User: What chemical problem does this site pose for an antibody?

Expert: The target, a DUF4160 domain-containing protein from unclassified Acidobacteriota, mixes nonpolar strand residues with charged side chains, many of them acidic. A binder must cover the greasy surface without stranding charges away from water. No binder here has been made or tested; all structures and binding effects are predictions.

User: Here is the target: MPTFVRRGGFEIRIYTLDHPPPHVHVFKAGAILKVDLSTCLVTEIAGDISDRNVRRAERLVAAHAEGLRQEWETLHGQE

And here is the starting antibody Fv: VH: EVQLVQSGAEVKKPGASVKVSCKASGFDIDLHAVHWVRQRPGQGLEWIGWIKPRYGRTMFDPKFQGKARITVDASISTAYLELSRLRSDDTAVYYCSRQTYQYWGQGTLVTVSS VL: AVVMTQTPLSLPVTLGQPASISCKSSQSPPPDNPPHGLNWFQQRPGQSPKRLIYLTPYLSSGVPDRFSGSGSGTDFTLKISRVEAEDLGVYYCWQLHDERPTFGQGTKLEIK

Structure prediction before any mutation:
Amino acid sequence: MPTFVRRGGFEIRIYTLDHPPPHVHVFKAGAILKVDLSTCLVTEIAGDISDRNVRRAERLVAAHAEGLRQEWETLHGQE
Amino acid sequence: EVQLVQSGAEVKKPGASVKVSCKASGFDIDLHAVHWVRQRPGQGLEWIGWIKPRYGRTMFDPKFQGKARITVDASISTAYLELSRLRSDDTAVYYCSRQTYQYWGQGTLVTVSS
Amino acid sequence: AVVMTQTPLSLPVTLGQPASISCKSSQSPPPDNPPHGLNWFQQRPGQSPKRLIYLTPYLSSGVPDRFSGSGSGTDFTLKISRVEAEDLGVYYCWQLHDERPTFGQGTKLEIK
Repeated sequence: MPTFVRRGGFEIRIYTLDHPPPHVHVFKAGAILKVDLSTCLVTEIAGDISDRNVRRAERLVAAHAEGLRQEWETLHGQE
Repeated sequence: EVQLVQSGAEVKKPGASVKVSCKASGFDIDLHAVHWVRQRPGQGLEWIGWIKPRYGRTMFDPKFQGKARITVDASISTAYLELSRLRSDDTAVYYCSRQTYQYWGQGTLVTVSS
Repeated sequence: AVVMTQTPLSLPVTLGQPASISCKSSQSPPPDNPPHGLNWFQQRPGQSPKRLIYLTPYLSSGVPDRFSGSGSGTDFTLKISRVEAEDLGVYYCWQLHDERPTFGQGTKLEIK
């Protein structure tokens, strides 16, 4: 699962196997967040993370949303 | 400081309903799933269900589908569990917890007896 | 449905000695659905559960380093390197599958 964004201790990775809707995984200090690409909002959290960092993760995904959606479409091909 | 504070113990007769509250402080209740878990006397933990308030979604263990209802009033940072058609085997301590289960309420004893 | 099986269900211990609890899942989480990892609660008598370990090896804040978690796939272990009196109680594993948590049945750690 490649890292597409790395900033401020956040890493955004795309996983394209078998489960639409389009989403990314955001890693921060041992926590993992699932973020929906259509809303840029967190749908699942694992590990410990502050509310501030949840919102920062969402803003980071939103700031990169067009590129992340394009990359999702590239990786979600029928190869 | 994150806290979950639950309403007090309840005594109910079979067939009644109960509504347990769980007041959150120290975090935005809309950002997190709130889970309800019960523990019957001498038994392990049973997951009842969760609410994701941001999405208006709930999910329940099949044995509680149609029996349990979970809601959130975000204006007072409070989640609720309502159980209907109570039976004596619903006697348990009911816990709320925030997703990842790092934080738990103190538990609410619900006793169902005739 | 996913089943989490703990062994043993009762674990008599001598203070100062190690203890080990096994948790086995009937189903591996799919690789496309992190975050999963295996998690552990401690419940002392009369108290709410307390999270000890999350995502397999990570200790929750304030948990002593005599606790450790390990494992992968379907097989996971909680270890206590030297049991202390405050460690007595019931230990539960849990894992998330398809947005649903599944709990083990519990392991009671008690003085031999």

Expert: Numbering runs sequentially along each chain. H: and L: mark the antibody's heavy and light chains, and unprefixed residues are the target's. Each mutant is built on and compared with the current lead, initially the starting design.

User: H:Asp28 in CDR-H1 pairs with Arg55 and makes a backbone hydrogen bond to Asp51; H:Gln99 in CDR-H3 rests on Ile45. Should H:Asp28Gln with H:Gln99Phe bind worse?

Expert: Yes, far worse by prediction. No reliable complex emerges, so there are no contacts to interpret. Phenylalanine may crowd the strand, but neither change is isolated.

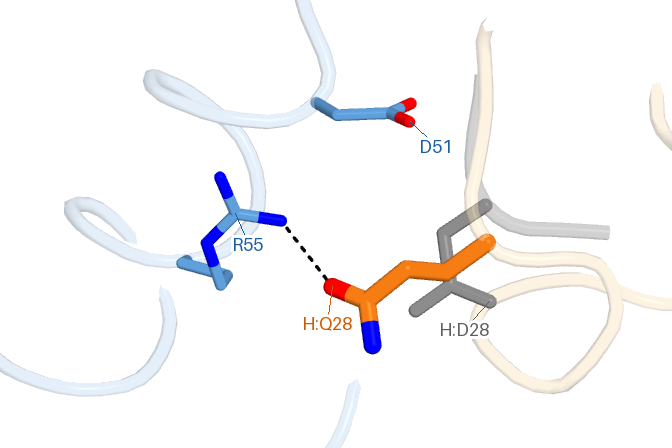
H:Asp28Gln beside Asp51 and Arg55, with the old side chain gray, the new one orange and target residues blue. Only one of the repeated predictions is pictured each time, with dashes for its possible hydrogen bonds; only those that persist from model to model count as bonds in the text.

User: In CDR-L1, L:Asp32 lies against Tyr15 and Leu17, near the like-charged Asp18, while L:Pro35 touches Ile32 and Ala46. Do L:Asp32Ser and L:Pro35Leu hold the target more firmly?

Expert: No, about as firmly in the model. Serine only grazes Leu17, while leucine extends to Lys34 and Glu44. Lost and gained packing may cancel.

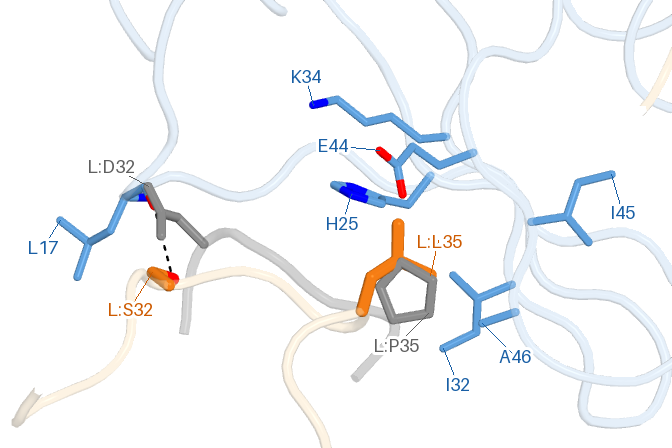
L:Pro35Leu and L:Asp32Ser with Leu17, Ile32, Lys34, Glu44 and Ala46.

User: Framework residue L:Tyr54 sits on Gly47. Is L:Tyr54Arg with L:Asp32Lys, beside Asp18, a weaker or stronger partner?

Expert: Much weaker, the prediction suggests. Positive charges might seem suited to an acidic surface, but the model finds no convincing binding arrangement, leaving the cause unclear.

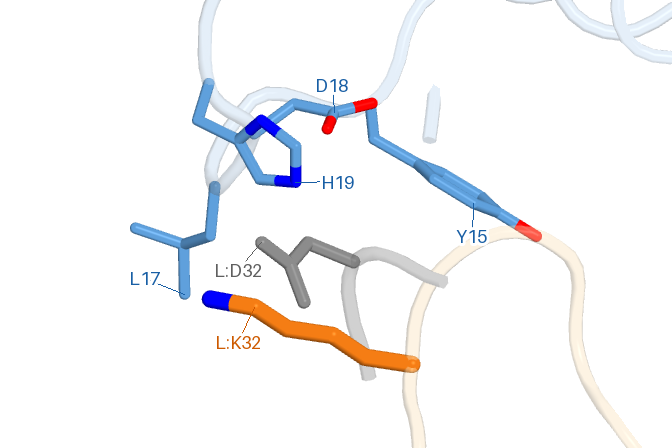
L:Asp32Lys near Tyr15, Leu17, Asp18 and His19.

User: H:Arg54 in CDR-H2 touches Leu41 and pairs with Glu58, close to Arg55. True or false: H:Arg54Thr with L:Asp32Phe, by Tyr15 and Leu17, would cost binding.

Expert: True, the predicted loss is large. Threonine cannot form the salt bridge, but without a trustworthy structure neither change can be singled out.

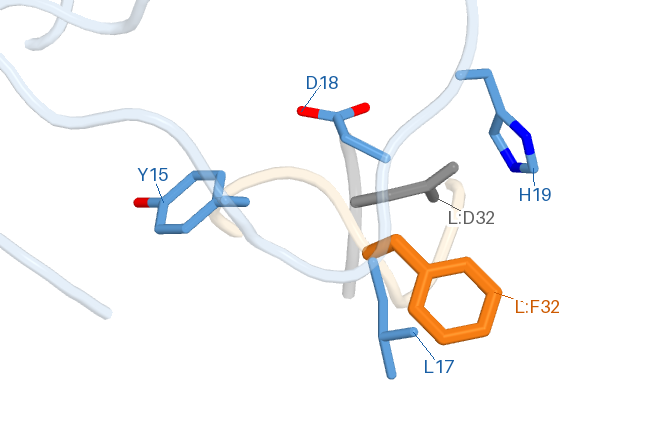
L:Asp32Phe near Tyr15, Leu17, Asp18 and His19.

User: L:Glu99 in CDR-L3 sits near Glu44, much as L:Asp32 does near Asp18. Gain, loss or no change from L:Asp32Leu with L:Glu99Asn?

Expert: A predicted loss. Leucine meets Leu17 and Asp18, asparagine hardly reaches Glu44, and H:Lys52 loses its salt bridge to Glu44. The contacts don't establish the cause, but removing like charges evidently guarantees nothing.

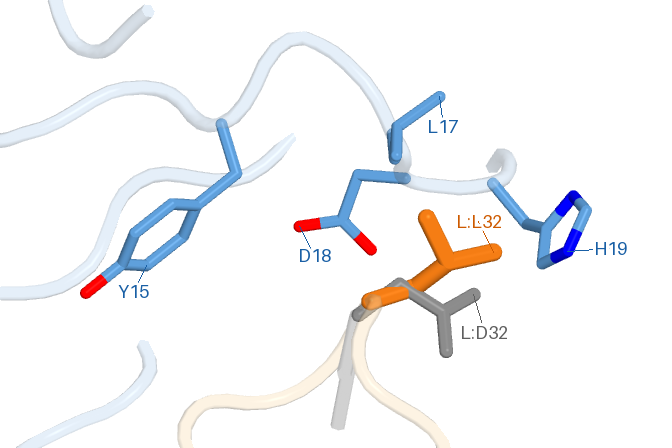
L:Asp32Leu near Tyr15, Leu17 and Asp18.

User: H:His32 in CDR-H1 hydrogen-bonds to Asp51, and L:Pro35 touches Ile32 and Ala46. Should H:His32Arg with L:Pro35Met bind worse?

Expert: No, it is predicted to bind better and becomes the current lead. Arginine forms a salt bridge with Asp51, hydrogen-bonds to the Ile49 backbone and leans on Ile45. Methionine adds His25, Glu44 and Ile45 to proline's contacts. A positive charge plausibly suits Asp51, and a flexible nonpolar chain the strand surface, though their contributions cannot be separated.

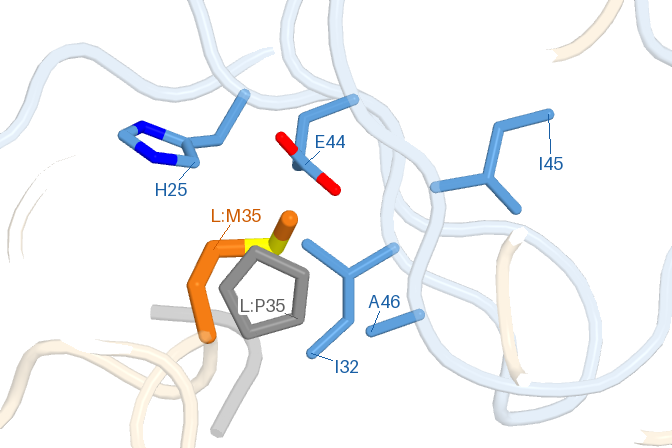
L:Pro35Met among His25, Ile32, Glu44, Ile45 and Ala46.

User: L:Met35 now spans that patch, while H:Gln102 in CDR-H3 just brushes Asp48. Do H:Gln102Asn and L:Met35Asn give a firmer hold?

Expert: No, the computed hold is similar. L:Asn35 keeps only Ile32, while H:Asn102 hydrogen-bonds to Asp48. Either that bond compensates, or methionine's broad packing matters less than it appears to.

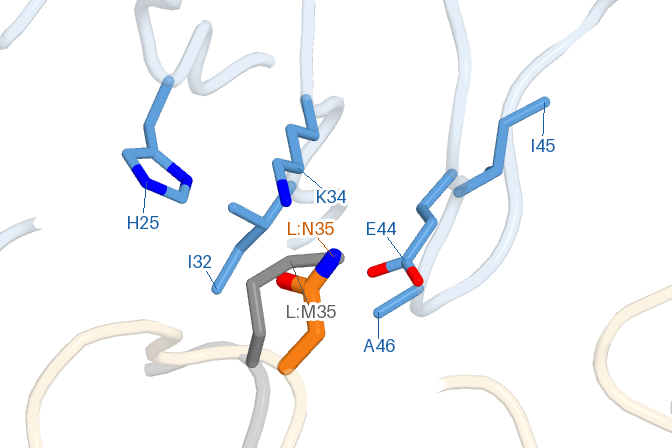
L:Met35Asn facing His25, Ile32, Glu44, Ile45 and Ala46.

User: L:Pro30 in CDR-L1 has no lasting target contact, and L:Leu96 in CDR-L3 rests on Glu44. Is L:Pro30Ile with L:Leu96Val weaker or stronger?

Expert: Apparently neither, in the model. Isoleucine also stays clear of the target, the shorter valine skims Glu44, and the H:Lys52 salt bridge disappears. These Glu44 contacts seem to contribute little.

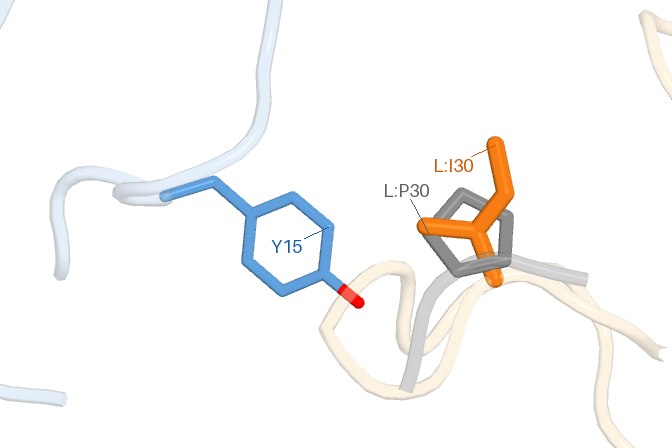
L:Pro30Ile with Tyr15.

User: H:Arg54 still engages Leu41 and Glu58, and L:Tyr54 covers Gly47. True or false: H:Arg54His with L:Tyr54Lys would cost binding.

Expert: False; predicted binding is retained. Histidine keeps Leu41 but loses Glu58, while lysine pairs with Asp48. One salt bridge may be replacing another.

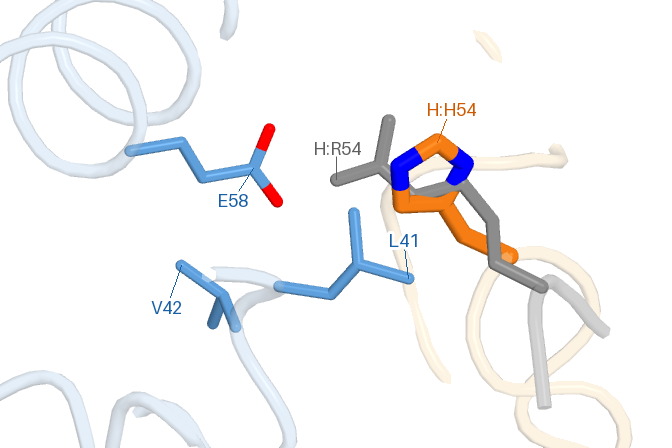
H:Arg54His beside Leu41, Val42 and Glu58.

User: H:Arg32 engages Ile45, Ile49 and Asp51, while L:Pro34 in CDR-L1 lies on Phe27 and Ile32. Gain, loss or no change from H:Arg32Leu with L:Pro34Phe?

Expert: Essentially no predicted change. Leucine keeps Ile45, and phenylalanine meets Tyr15 and His25 instead of proline's partners. H:Arg98 takes over the salt bridge to Asp51, which may cushion the loss of H:Arg32.

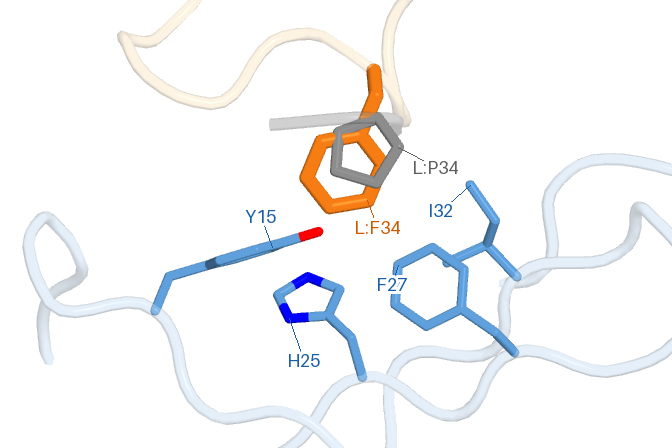
L:Pro34Phe among Tyr15, His25, Phe27 and Ile32.

User: H:Ala33 in CDR-H1 makes no consistent contact, while H:Gln99 now hydrogen-bonds to Glu44 and packs against it and Ile45. Should H:Ala33Ile with H:Gln99Asp bind worse?

Expert: No, it should bind better according to the model, and it becomes the current lead. Isoleucine reaches Glu44, perhaps filling space that alanine leaves empty. Aspartate keeps only Ile45, and H:Lys52 loses its Glu44 salt bridge. Packing may matter more here than polar bonds to Glu44, though neither change is isolated.

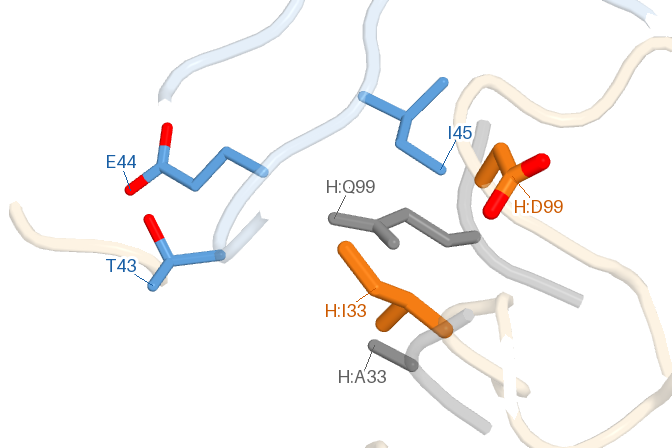
H:Gln99Asp and H:Ala33Ile along Thr43, Glu44 and Ile45.

User: H:Phe27 in CDR-H1 grazes Asp51, and H:Gln102 now lies against Asp48. Do H:Phe27Asn and H:Gln102His hold the target more firmly?

Expert: No, less firmly by prediction. Histidine hydrogen-bonds to Asp48, but asparagine makes no regular contact, and H:Asp99 and H:Thr100 lose their packing on Ile45 and Ala46. Possibly the phenylalanine supports the loops' shape, or histidine displaces CDR-H3.

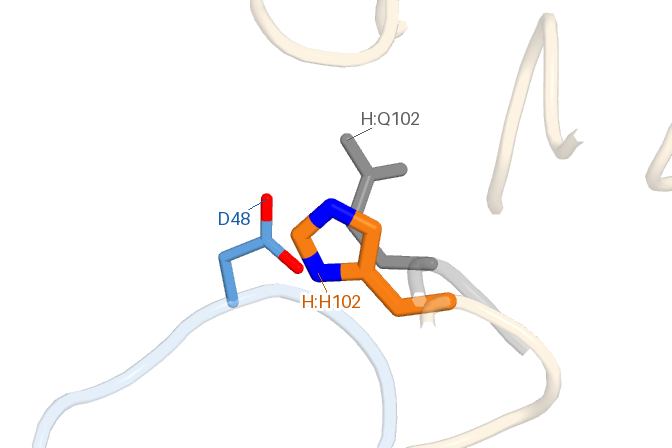
H:Gln102His beside Asp48.

User: H:Lys52 in CDR-H2 hydrogen-bonds to the Thr43 backbone. H:Thr100 in CDR-H3 touches Ala46 and hydrogen-bonds to the Gly47 backbone. Is H:Lys52Leu with H:Thr100Asp weaker or stronger?

Expert: Stronger, the model indicates, making this the current lead. Aspartate preserves threonine's contacts, leucine packs on Thr43, and H:Ile33 spreads onto Thr43 and Ile45. Replacing a lysine that has lost its salt bridge may let the nonpolar side chains settle against the strand, although aspartate could also contribute.

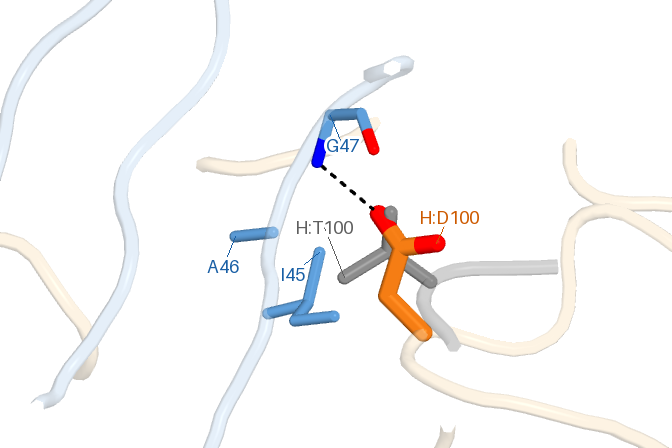
H:Thr100Asp beside Ile45, Ala46 and Gly47.

User: H:Arg32 bonds to Asp51 and the Ile49 backbone, and H:Asp99 rests on Ile45. True or false: H:Arg32Gly with H:Asp99Gly would cost binding.

Expert: True, and the predicted cost is large. Both glycines scarcely touch Ile45, and H:Ile33 loses its packing from Thr43 to Ile45. Removing both side chains probably hollows out the interface and loosens the loops.

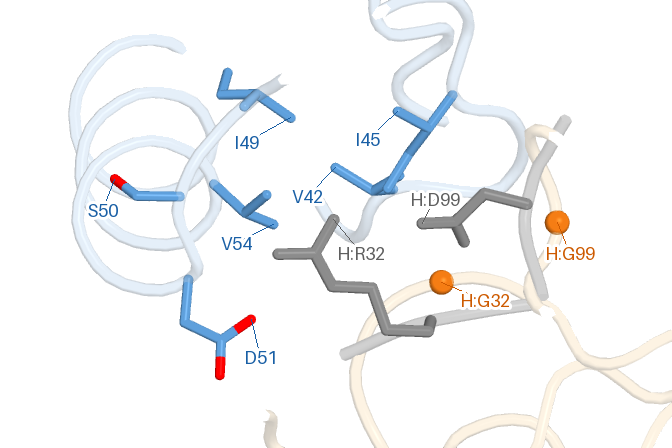
H:Arg32Gly and H:Asp99Gly facing Ile45, Ile49 and Asp51.

User: L:Asn33 in CDR-L1 hydrogen-bonds to Asp18. Gain, loss or no change from L:Asn33Trp with H:Asp99Asn, against Ile45?

Expert: A computed loss. H:Asn99 keeps Ile45, but tryptophan gives up Asp18 and only brushes Tyr15. H:Ile33 slips off Glu44 and Ile45, H:Tyr55 leaves Thr43, and H:Asp100 nears the like-charged Asp48. Either change might be shifting the overall fit.

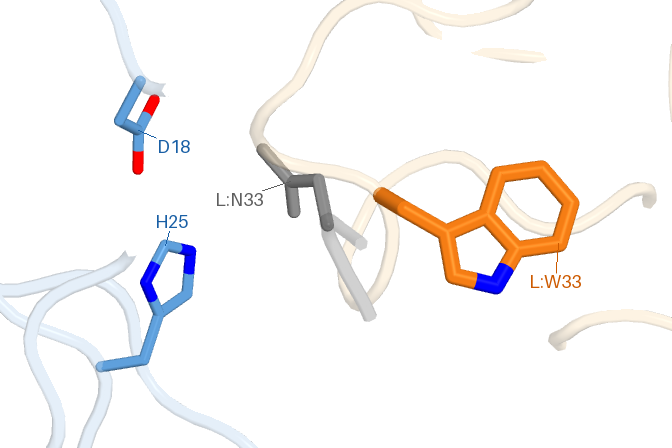
L:Asn33Trp near Asp18 and His25.

User: L:Asp32 now only skims Met1 and Tyr15 through Leu17, while L:Tyr54 covers Gly47. Should L:Asp32Val with L:Tyr54Phe bind worse?

Expert: No, about the same by prediction. Valine rests on Tyr15 and phenylalanine keeps Gly47, suggesting that the tyrosine hydroxyl is dispensable. L:Asn33 loses its bond to Asp18 without evident cost.

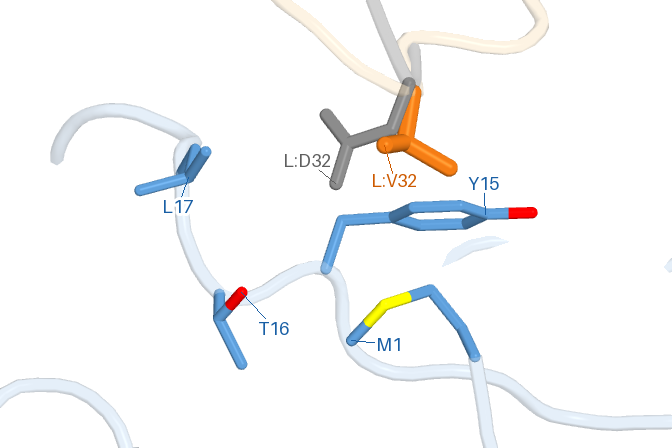
L:Asp32Val near Met1, Tyr15, Thr16 and Leu17.

User: H:Asp28 still engages Asp51 and Arg55, and L:Asp32 skims the Tyr15 loop. Do H:Asp28Met and L:Asp32Asn give a firmer hold?

Expert: No, much the same in the model. Methionine loses the Arg55 salt bridge but keeps the backbone hydrogen bond and packs on Asp51, while asparagine grazes Tyr15. That salt bridge therefore seems replaceable.

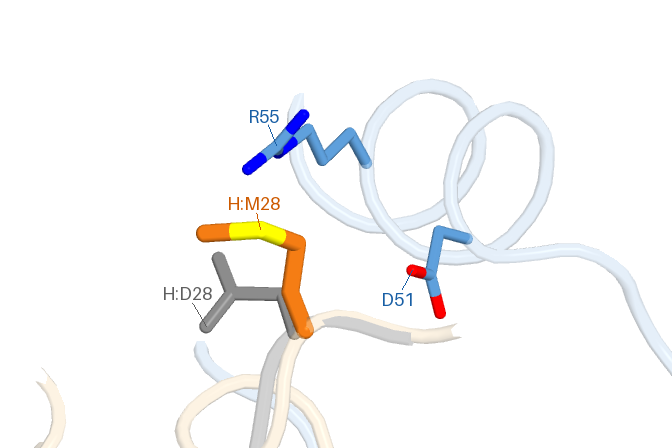
H:Asp28Met beside Asp51 and Arg55.

User: H:Ile33 lies along Thr43, Glu44 and Ile45. Is H:Ile33Val with L:Asp32Trp, at the edge of the Tyr15 loop, weaker or stronger?

Expert: Neither, as modelled. Valine makes only glancing contact with Thr43 and Glu44, while tryptophan covers Tyr15, Leu17 and Asp18, and neighboring L:Pro31 and L:Asn33 lose contacts. The added packing may offset the losses.

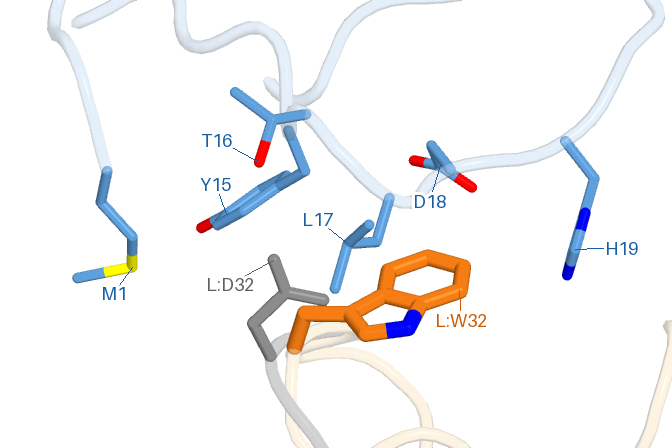
L:Asp32Trp near Tyr15, Leu17, Asp18 and His19.

User: Which design comes out best?

Expert: The one carrying H:His32Arg, H:Ala33Ile, H:Lys52Leu, H:Gln99Asp, H:Thr100Asp and L:Pro35Met. It is predicted to bind far better than the start, with a confidently modelled interface.

Its sequence is: VH: EVQLVQSGAEVKKPGASVKVSCKASGFDIDLRIVHWVRQRPGQGLEWIGWILPRYGRTMFDPKFQGKARITVDASISTAYLELSRLRSDDTAVYYCSRDDYQYWGQGTLVTVSS VL: AVVMTQTPLSLPVTLGQPASISCKSSQSPPPDNPMHGLNWFQQRPGQSPKRLIYLTPYLSSGVPDRFSGSGSGTDFTLKISRVEAEDLGVYYCWQLHDERPTFGQGTKLEIK

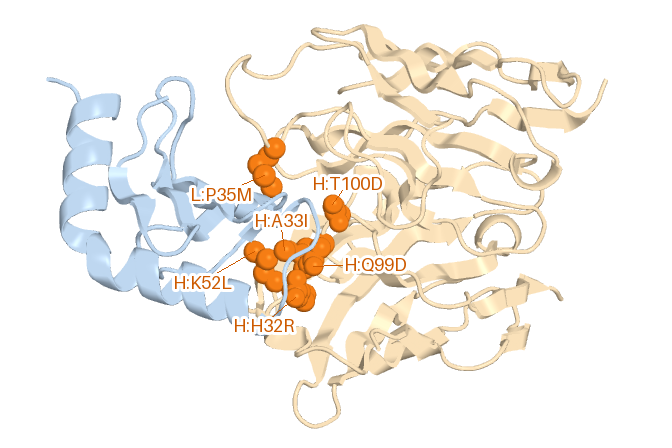
The final complex, with the target pale blue, the binder pale orange and side chains that differ from the start as orange spheres.

User: What does this target want from a binder?

Expert: The predictions favor close packing along Thr43 to Ala46, with polar bonds alongside. Nonpolar side chains at H:33, H:52 and L:35 cover that strand, with L:Met35 also reaching His25 and Ile32. Aspartates fit at H:99, against Ile45, and H:100, bonded to the Gly47 backbone. Arginine at H:32 supplies a positive partner for Asp51 and a hydrogen bond to the Ile49 backbone. Since changes come in pairs, these individual preferences remain inferences.

The salt bridges to Arg55 and Glu58 appear replaceable, and L:32 accepts varied side chains without any predicted gain. The predictions argue against glycines at both H:32 and H:99, and against combinations that pull the heavy-chain loops off the strand. They also counsel caution with phenylalanine at H:99, tryptophan at L:33, removal of H:Phe27, and adding positive charge merely because the surface is acidic.